# Nanobody substitutions at a helical site on a bacterial P-II protein

The target was a bacterial P-II family nitrogen regulator, one of the small signalling proteins that control nitrogen metabolism. Its site was a helical surface where acidic side chains lay alongside a methionine, a glutamine, an arginine and several alanines.

Target sequence: MKKIEAVIKPFKIDDVKDALGEMGIDGMTITEVKGHGRQKGHTELYRGAEYVVDFVPKVKIEMVVSEERVEEAVQAICAAARTGKVGDGKIFISPVEQVIRIRTGERDQDAI

Starting nanobody (VHH) sequence: EVQLVESGGGLVQAGGSLRLSCVASGITNDLGNMAWYRQPPGNERDWVATIAKKLELYADSVKGRFTVSRDNAKNTLYLQMNSLEPEDTATYYCWDKKNRIWGQGTLVTVSS

Folding the sequences together gives this model.
């Protein structure tokens, strides 16, 4: 099992959610975040001095999928989130040892 | 009961094309969420393509060369494979996500 964390532009969250839902991925968590990377902040003036605003609003969407669905999920997220501009974001993939559904106690494949 | 039967595999030279078919029988209410997988000799089964109601997704290794489609009147899922490479040699399976069933597979061999 793998955890997928996608950090994407906020206005793309509905498109990503819809694409994942169409392929049968409905269990996901959303976190509002701020990112700093190649999409640098913008410059503002304050009392004659220039300031760089370093962090840009992003959304992190995360889910757990079985190994065989990882590439499919990644392709769906990329297709839905891509604009072709800097700041489109990144996807992080990490192993998950166990998943437990709190309501039923179902584990691993049965919990996702 | 639902059954999936793949056909159209065979031997083809590199650069050639094949069209695979997957005929669904039994309860035929969901050709709109199915996938193609392949298993190269001695390797694990890999995702190839997904067709759903509003999306078509492809693995990077087949993007631009393979096209998934369906004919609901014939209850048939297709995989058009163009510009075949020896690395495409595998047994190809269709997968019905709703009923969680595999077809028997059809062997594709691409010679150099």
């Amino acid at each position: 099992m793998k955890k997928i964390e996608a950090v994407i532009k906020p206005f793309k969250i509905d498109d990503v959610k819809d694409a994942l839902g169409e392929m049968g991925i409905d269990g996901m968590t959303i976190t509002e975040v701020k990112g700093h990377g190649r999409q640098k902040g913008h410059t503002e003036l304050y009392r004659g001095a220039e300031y760089v605003v370093d962090f840009v609003p992003k959304v992190k969407i995360e889910m757990v999928v079985s190994e065989e669905r990882v590439e499919e999920a990644v392709q769906a997220i990329c297709a839905a989130a891509r604009t072709g501009k800097v700041g489109d974001g990144k996807i992080f993939i990490s192993p998950v040892e166990q998943v437990i559904r709190i309501r039923t106690g179902e584990r691993d494949q049965d919990a996702i | 009961e639902v059954q999936l039967v793949e056909s159209g595999g065979g031997l083809v030279q590199a650069g050639g094309s094949l069209r695979l078919s997957c005929v669904a029988s039994g309860i035929t209410n969901d050709l709109g969420n199915m996938a193609w997988y392949r298993q190269p000799p001695g390797n694990e089964r890999d995702w190839v393509a997904t067709i759903a109601k509003k999306l078509e997704l492809y693995a990077d290794s087949v993007k631009g060369r393979f096209t998934v489609s369906r004919d609901n009147a014939k209850n048939t899922l297709y995989l058009q494979m163009n510009s075949l490479e020896p690395e495409d040699t595998a047994t190809y399976y269709c997968w019905d996500k709703k009923n969680r069933i595999w077809g028997q597979g059809t062997l594709v061999t691409v010679s150099s």

All structures were predicted, and all outcomes came from scoring their interfaces rather than from measurement. Numbering is sequential along each chain and follows no antibody scheme.

In the starting model, the binder's CDR2 lay against target A19, E22, E72, Q75 and A76. Framework residues W47, D60 and K63 met the target helix bearing E71, E72 and Q75, while CDR3 reached target G24 and R69. Each mutant was made from, and compared with, the current lead, initially this starting design.

## CDR3 and CDR2 around target E22 and M23

K97Y, in CDR3, was superior by the score and became the current lead. The lysine had rested against target G24 and R69, placing like charges close together. Tyrosine instead packed against target M23 and E72 and hydrogen-bonded to E72, as framework Y37 now did too. Relief of repulsion and the new bonds probably outweighed the loss of binder T50's packing on E72 and binder K54's contacts with target E22.

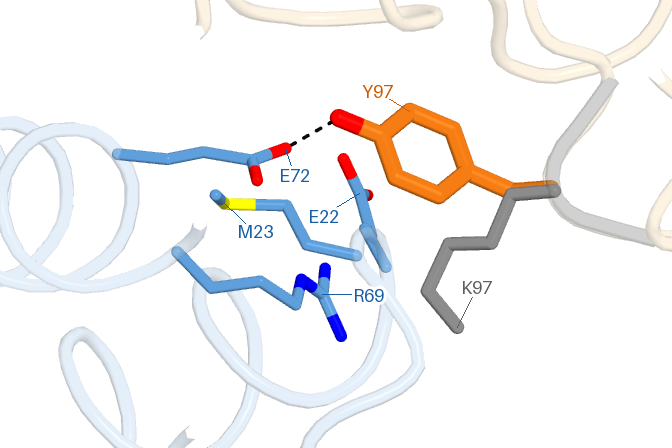
K97Y near target E22, M23, R69 and E72, with the old binder laid onto the new pose, the old side chain gray, the new one orange and target residues blue. Only one of the repeated predictions is pictured each time, with dashes for its possible hydrogen bonds; a bond that most other predictions lack is treated as absent in the text.

The CDR2 pair A52T and R-for-K substitution K53R was expected to enhance affinity, and both changes were carried forward. Threonine kept alanine's packing against target E22 and added a hydrogen bond, whereas residue 53 only grazed E22 before and after. Binder N33 gained packing on E22, while T50 lost its bond to target E72 and L55 left target A19. The contacts pointed to threonine, but this mutant did not separate the two contributions.

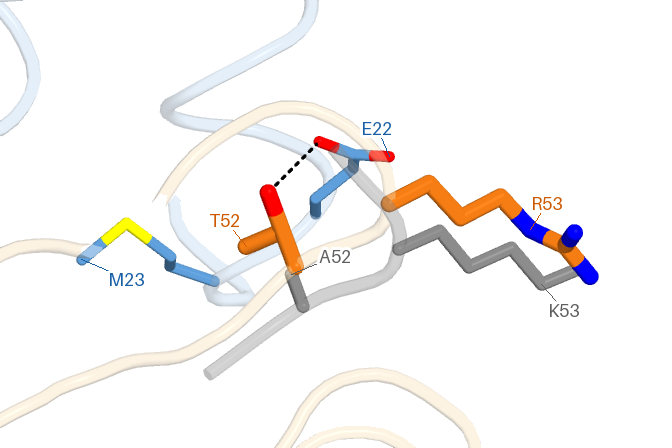
A52T and K53R beside target E22 and M23.

## The flanks of CDR2 and the neighbouring loops

A59D, at the end of CDR2, was far inferior by the score. Alanine had lightly touched target E71; aspartate made no stable target contact, and neighbouring binder D60 lost its backbone hydrogen bond to E71. With D60 already near that glutamate, a further carboxylate may have brought too much negative charge together.

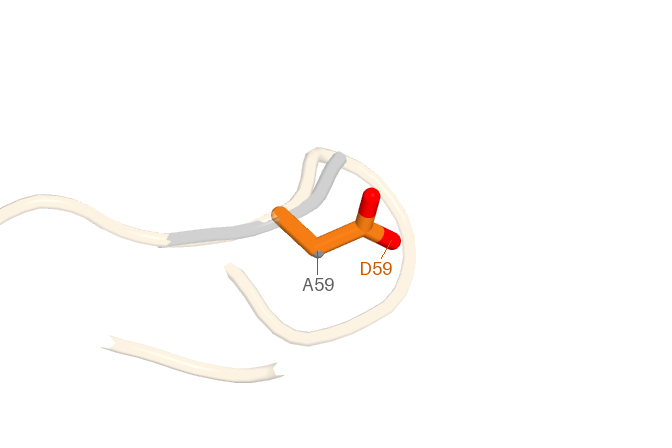
A59D, with the old binder laid onto the new pose and no target residue near enough to draw.

Combining T50I in CDR2 with Y97F in CDR3 was expected to reduce affinity greatly. In the current lead, both residues packed against target M23, and Y97 also packed against and bonded to target E72. The substitutions removed a hydroxyl at each position, but the mutant could not be placed reliably on the target, so its contacts and each substitution's role remained uncertain.

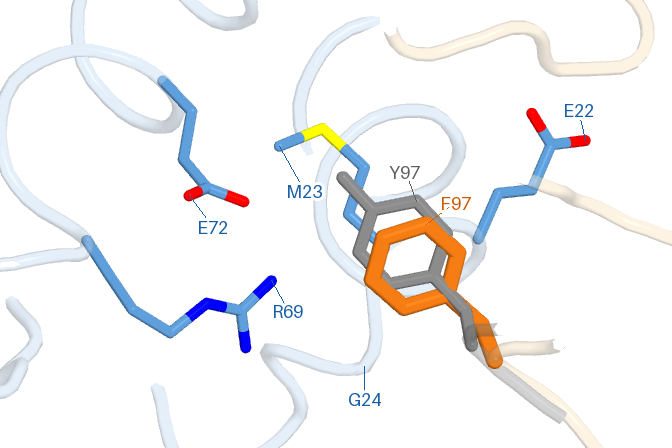
Y97F with target E22, M23, G24, R69 and E72.

By the score, the CDR2 mutant L57Y was markedly inferior. Tyrosine retained leucine's packing against target M23, Q75 and A76 and also reached A79, but binder T52 lost its hydrogen bond to target E22. The larger ring may have shifted the loop, at a cost that its wider contact did not repay.

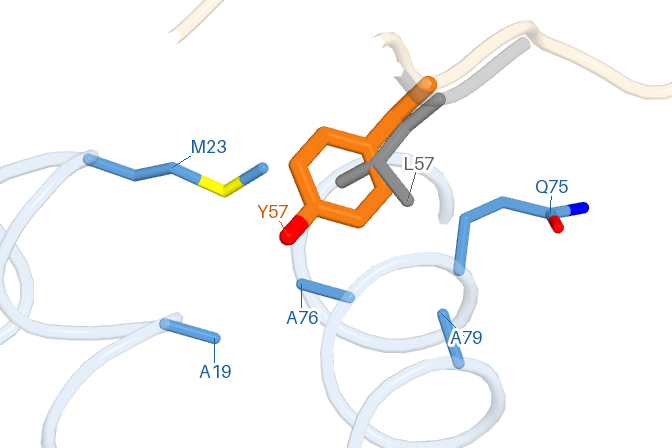
L57Y among target A19, M23, Q75, A76 and A79.

D30G, in CDR1, left predicted affinity essentially unchanged and was not retained. Neither residue made a lasting contact with the target, which probably explained why the side chain and its charge were dispensable.

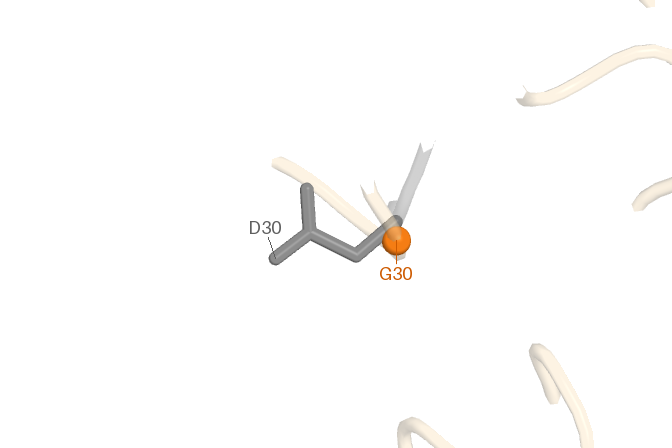
D30G, with no target residue close enough to be shown.

The CDR2 substitution Y58F was about equivalent by the score, and the current lead stood. Both rings only brushed target Q75, suggesting that the tyrosine hydroxyl contributed little to the interface.

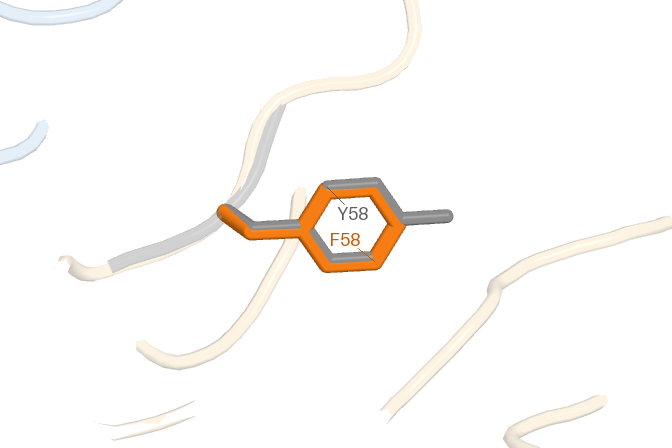
Y58F, with no target residue within drawing range.

## CDR1 and CDR2 facing target E22 and Q75

T52N with Y58E, both in CDR2, was expected to reduce affinity sharply. Asparagine still packed against target E22 but lacked threonine's hydrogen bond, while residue 58 gained a backbone bond to target Q75. Binder T50 bonded to target E72, and binder K54 formed a salt bridge with target D18. These polar gains apparently did not compensate for T50 and L57 leaving target M23 and Y97 losing its packing on E72. Neither substitution could be blamed alone.

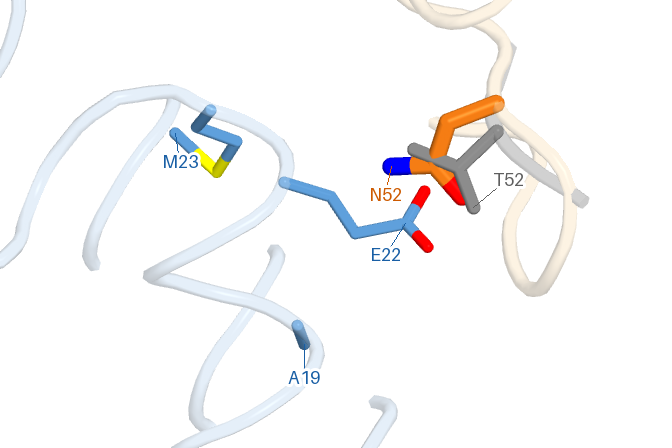
T52N beside target A19, E22 and M23.

In CDR1, N33K proved far inferior by the score. Like asparagine, lysine packed against target E22 and bonded to its backbone, and it also bonded to the backbone of target G21. Binder L55 regained target A19, and T50 bonded to target E72, but Y37 lost its E72 bond and both T50 and L57 came off target M23. The long side chain may have reached its new partner at the expense of the surrounding fit.

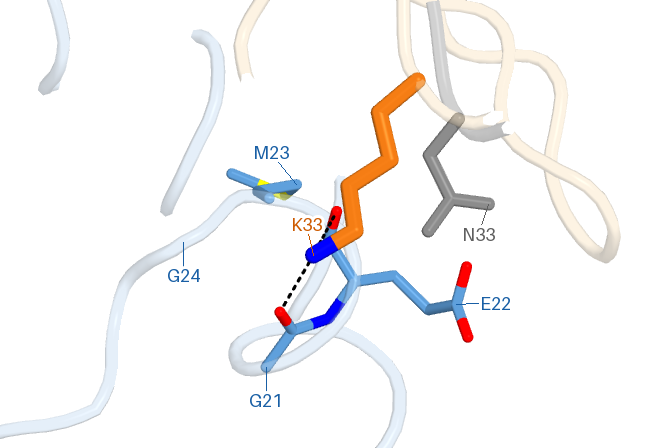
N33K alongside target G21, E22, M23 and G24.

No appreciable change in affinity was expected from L57I in CDR2, and leucine was kept. Isoleucine packed against the same target residues, M23, Q75 and A76. Taken with L57Y, this suggested a space suited to a medium aliphatic side chain, with little regard for its branching.

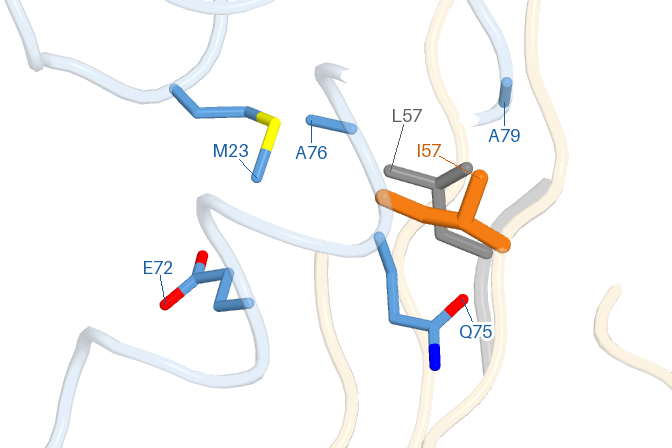
L57I with target M23, E72, Q75, A76 and A79.

The CDR2 double mutant T52S and Y58R was greatly inferior by the score. Serine preserved the hydrogen bond to target E22 but, lacking threonine's methyl group, lost the packing against it. Arginine, like tyrosine, made only glancing contact with target Q75. The lost packing, the replacement of a ring by a charged side chain, or both could have been responsible.

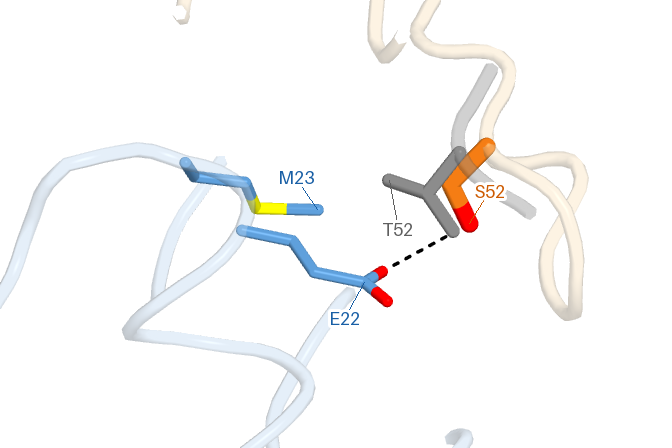
T52S next to target E22 and M23.

## The binder surface over target M23 and E72

Y97N in CDR3 was expected to reduce affinity. Asparagine bonded to the backbone of target M23 but gave up tyrosine's packing on M23 and E72 and its bond to E72. Binder N33 moved its packing from target E22 to M23 and bonded to the M23 backbone, T50 exchanged M23 packing for an E72 bond, and Y37 lost its own E72 bond. The new polar contacts seemed a poor replacement for those made with the ring present.

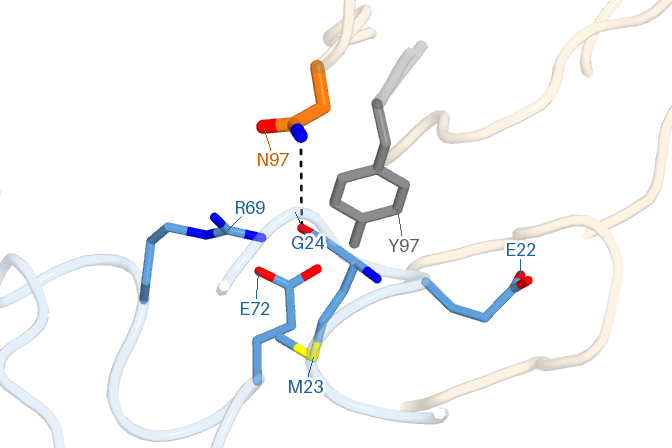
Y97N amid target E22, M23, G24, R69 and E72.

Pairing the CDR2 reversion R53K with Y97S in CDR3 gave a mutant far inferior by the score. Residue 53 remained marginal to target E22, while serine held none of tyrosine's contacts. Binder T50 turned to target E72 and K54 packed against E22, but Y37 lost its E72 bond, and T50 and L57 left target M23. Removal of the tyrosine was the likelier cause, although it was not isolated here.

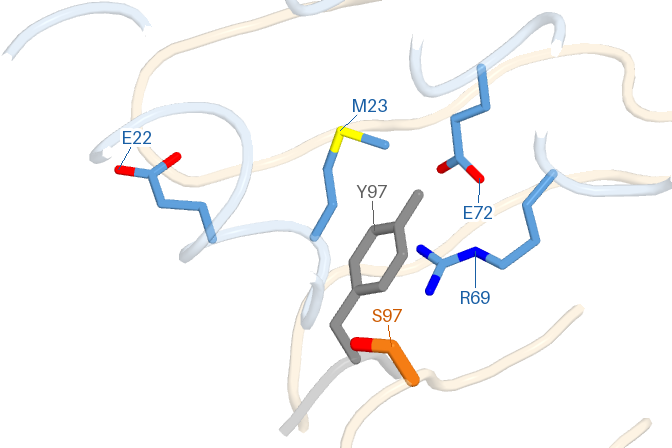
Y97S with target E22, M23, R69 and E72.

T50L, in CDR2, was inferior to the current lead by the score. Leucine packed against target M23 as threonine had, yet binder L57 lost M23 and gained target A79, and Y97 lost its packing on target E72. The bulkier residue plausibly crowded its neighbours around the methionine.

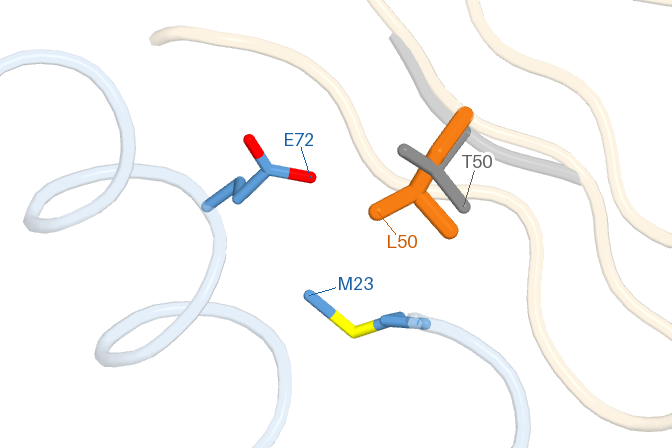
T50L beside target M23 and E72.

Reduced affinity was predicted for Y97V in CDR3. Valine maintained packing against target M23 but lost both the packing and the bond to target E72. Binder T50 bonded to E72 instead, and both it and L57 lost M23. Hydrophobic contact alone thus appeared insufficient at position 97, where tyrosine could span the methionine and the glutamate.

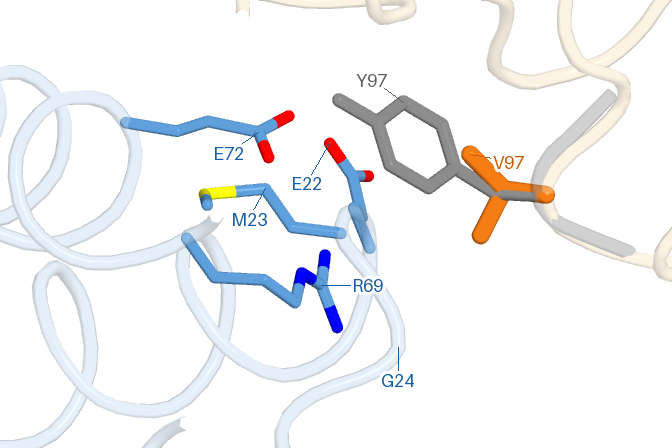
Y97V near target E22, M23, G24, R69 and E72.

## The loop positions beside target E22 and Q75

The CDR2 substitution T52G was expected to reduce affinity substantially. Glycine scarcely reached target E22, which threonine had both packed against and bonded to. Binder T50 gained a bond to target E72, while T50 and L57 lost their packing on target M23. A side chain at 52 may have helped to seat the loop, and glycine may also have made it more flexible.

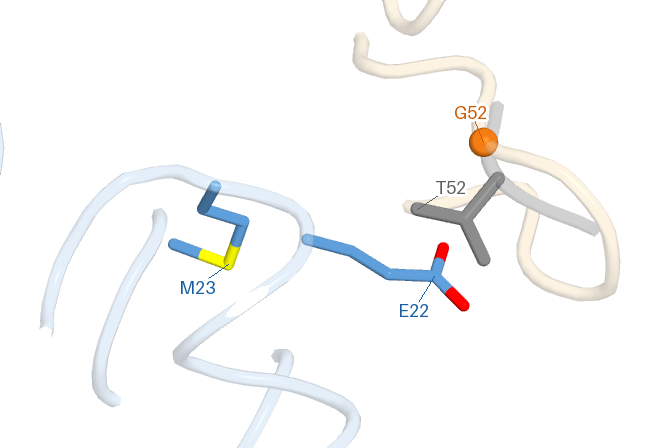
T52G beside target E22 and M23.

Y58H in CDR2 was comparable to the current lead by the score and was not adopted. Histidine, like tyrosine, only skimmed target Q75. Each aromatic replacement here was therefore tolerated, whereas the charged ones had been tested only alongside substitutions at 52.

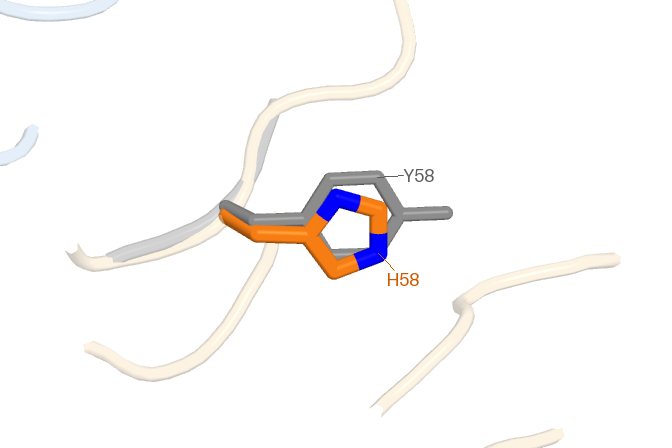
Y58H, with no target residue near enough to appear.

N33A, in CDR1, was superior by the score and became the current lead. Alanine kept the packing against target E22 but lost asparagine's bond to its backbone. Binder R53 gained a backbone hydrogen bond to E22, T52 gave up its E22 bond and packing to rest against target M23, and Y97 lost its packing on target E72. In contrast to lysine, a small residue at 33 may have let CDR2 settle more closely around the methionine.

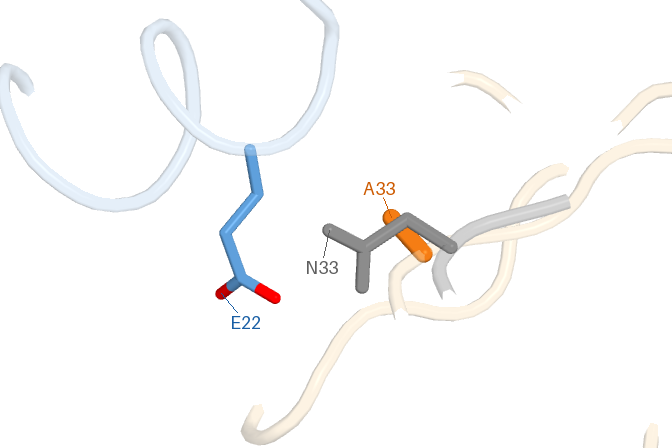
N33A against target E22.

## The interface as a whole

The best design overall carried N33A, A52T, K53R and K97Y. It was far superior to the starting nanobody by the score, and its interface was predicted with confidence.

Final sequence: EVQLVESGGGLVQAGGSLRLSCVASGITNDLGAMAWYRQPPGNERDWVATITRKLELYADSVKGRFTVSRDNAKNTLYLQMNSLEPEDTATYYCWDYKNRIWGQGTLVTVSS

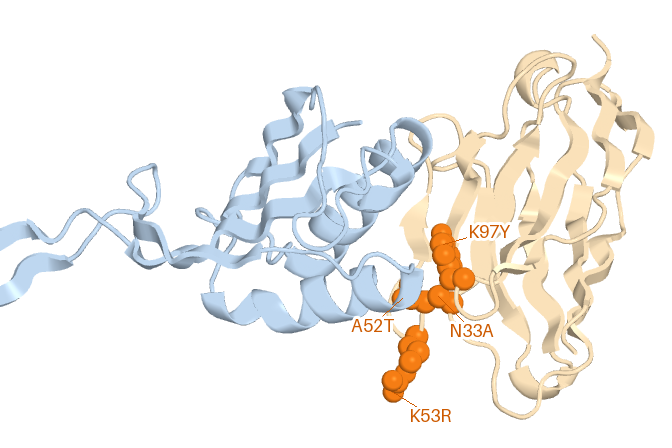
The whole final complex, with the target pale blue, the binder pale orange and the side chains that differ from the start shown as orange spheres.

The predictions favored a binder that surrounded target M23 while offering hydrogen bonds to the nearby glutamates. In the final model, binder T50, T52, L57 and Y97 packed against M23, Y37 and Y97 bonded to target E72, and A33 and R53 lay against target E22, with R53 bonding through its backbone. Binder L55 covered target A79 and A80, while W47, D60 and K63 held the stretch from target E71 to Q75. Those residues and Y37 were never varied, so their preferences remained untested.

Among the side chains tried, the predictions favored tyrosine at binder position 97, which combined a packing ring with a hydrogen-bonding hydroxyl. They also favored compact threonines at 50 and 52, leucine or isoleucine at 57, and a small alanine at 33. Position 30 tolerated glycine and position 58 other aromatic rings, while the separate value of arginine at 53 was unresolved.

The predictions disfavored aspartate at 59 near target E71, lysine at 33 or 97, small residues at 97, glycine at 52, and extra bulk at 50 or 57. Added hydrogen bonds were an unreliable guide, since every mutant in which binder position 50 or 57 lost its packing on target M23 was inferior by the score, whatever polar contacts it gained.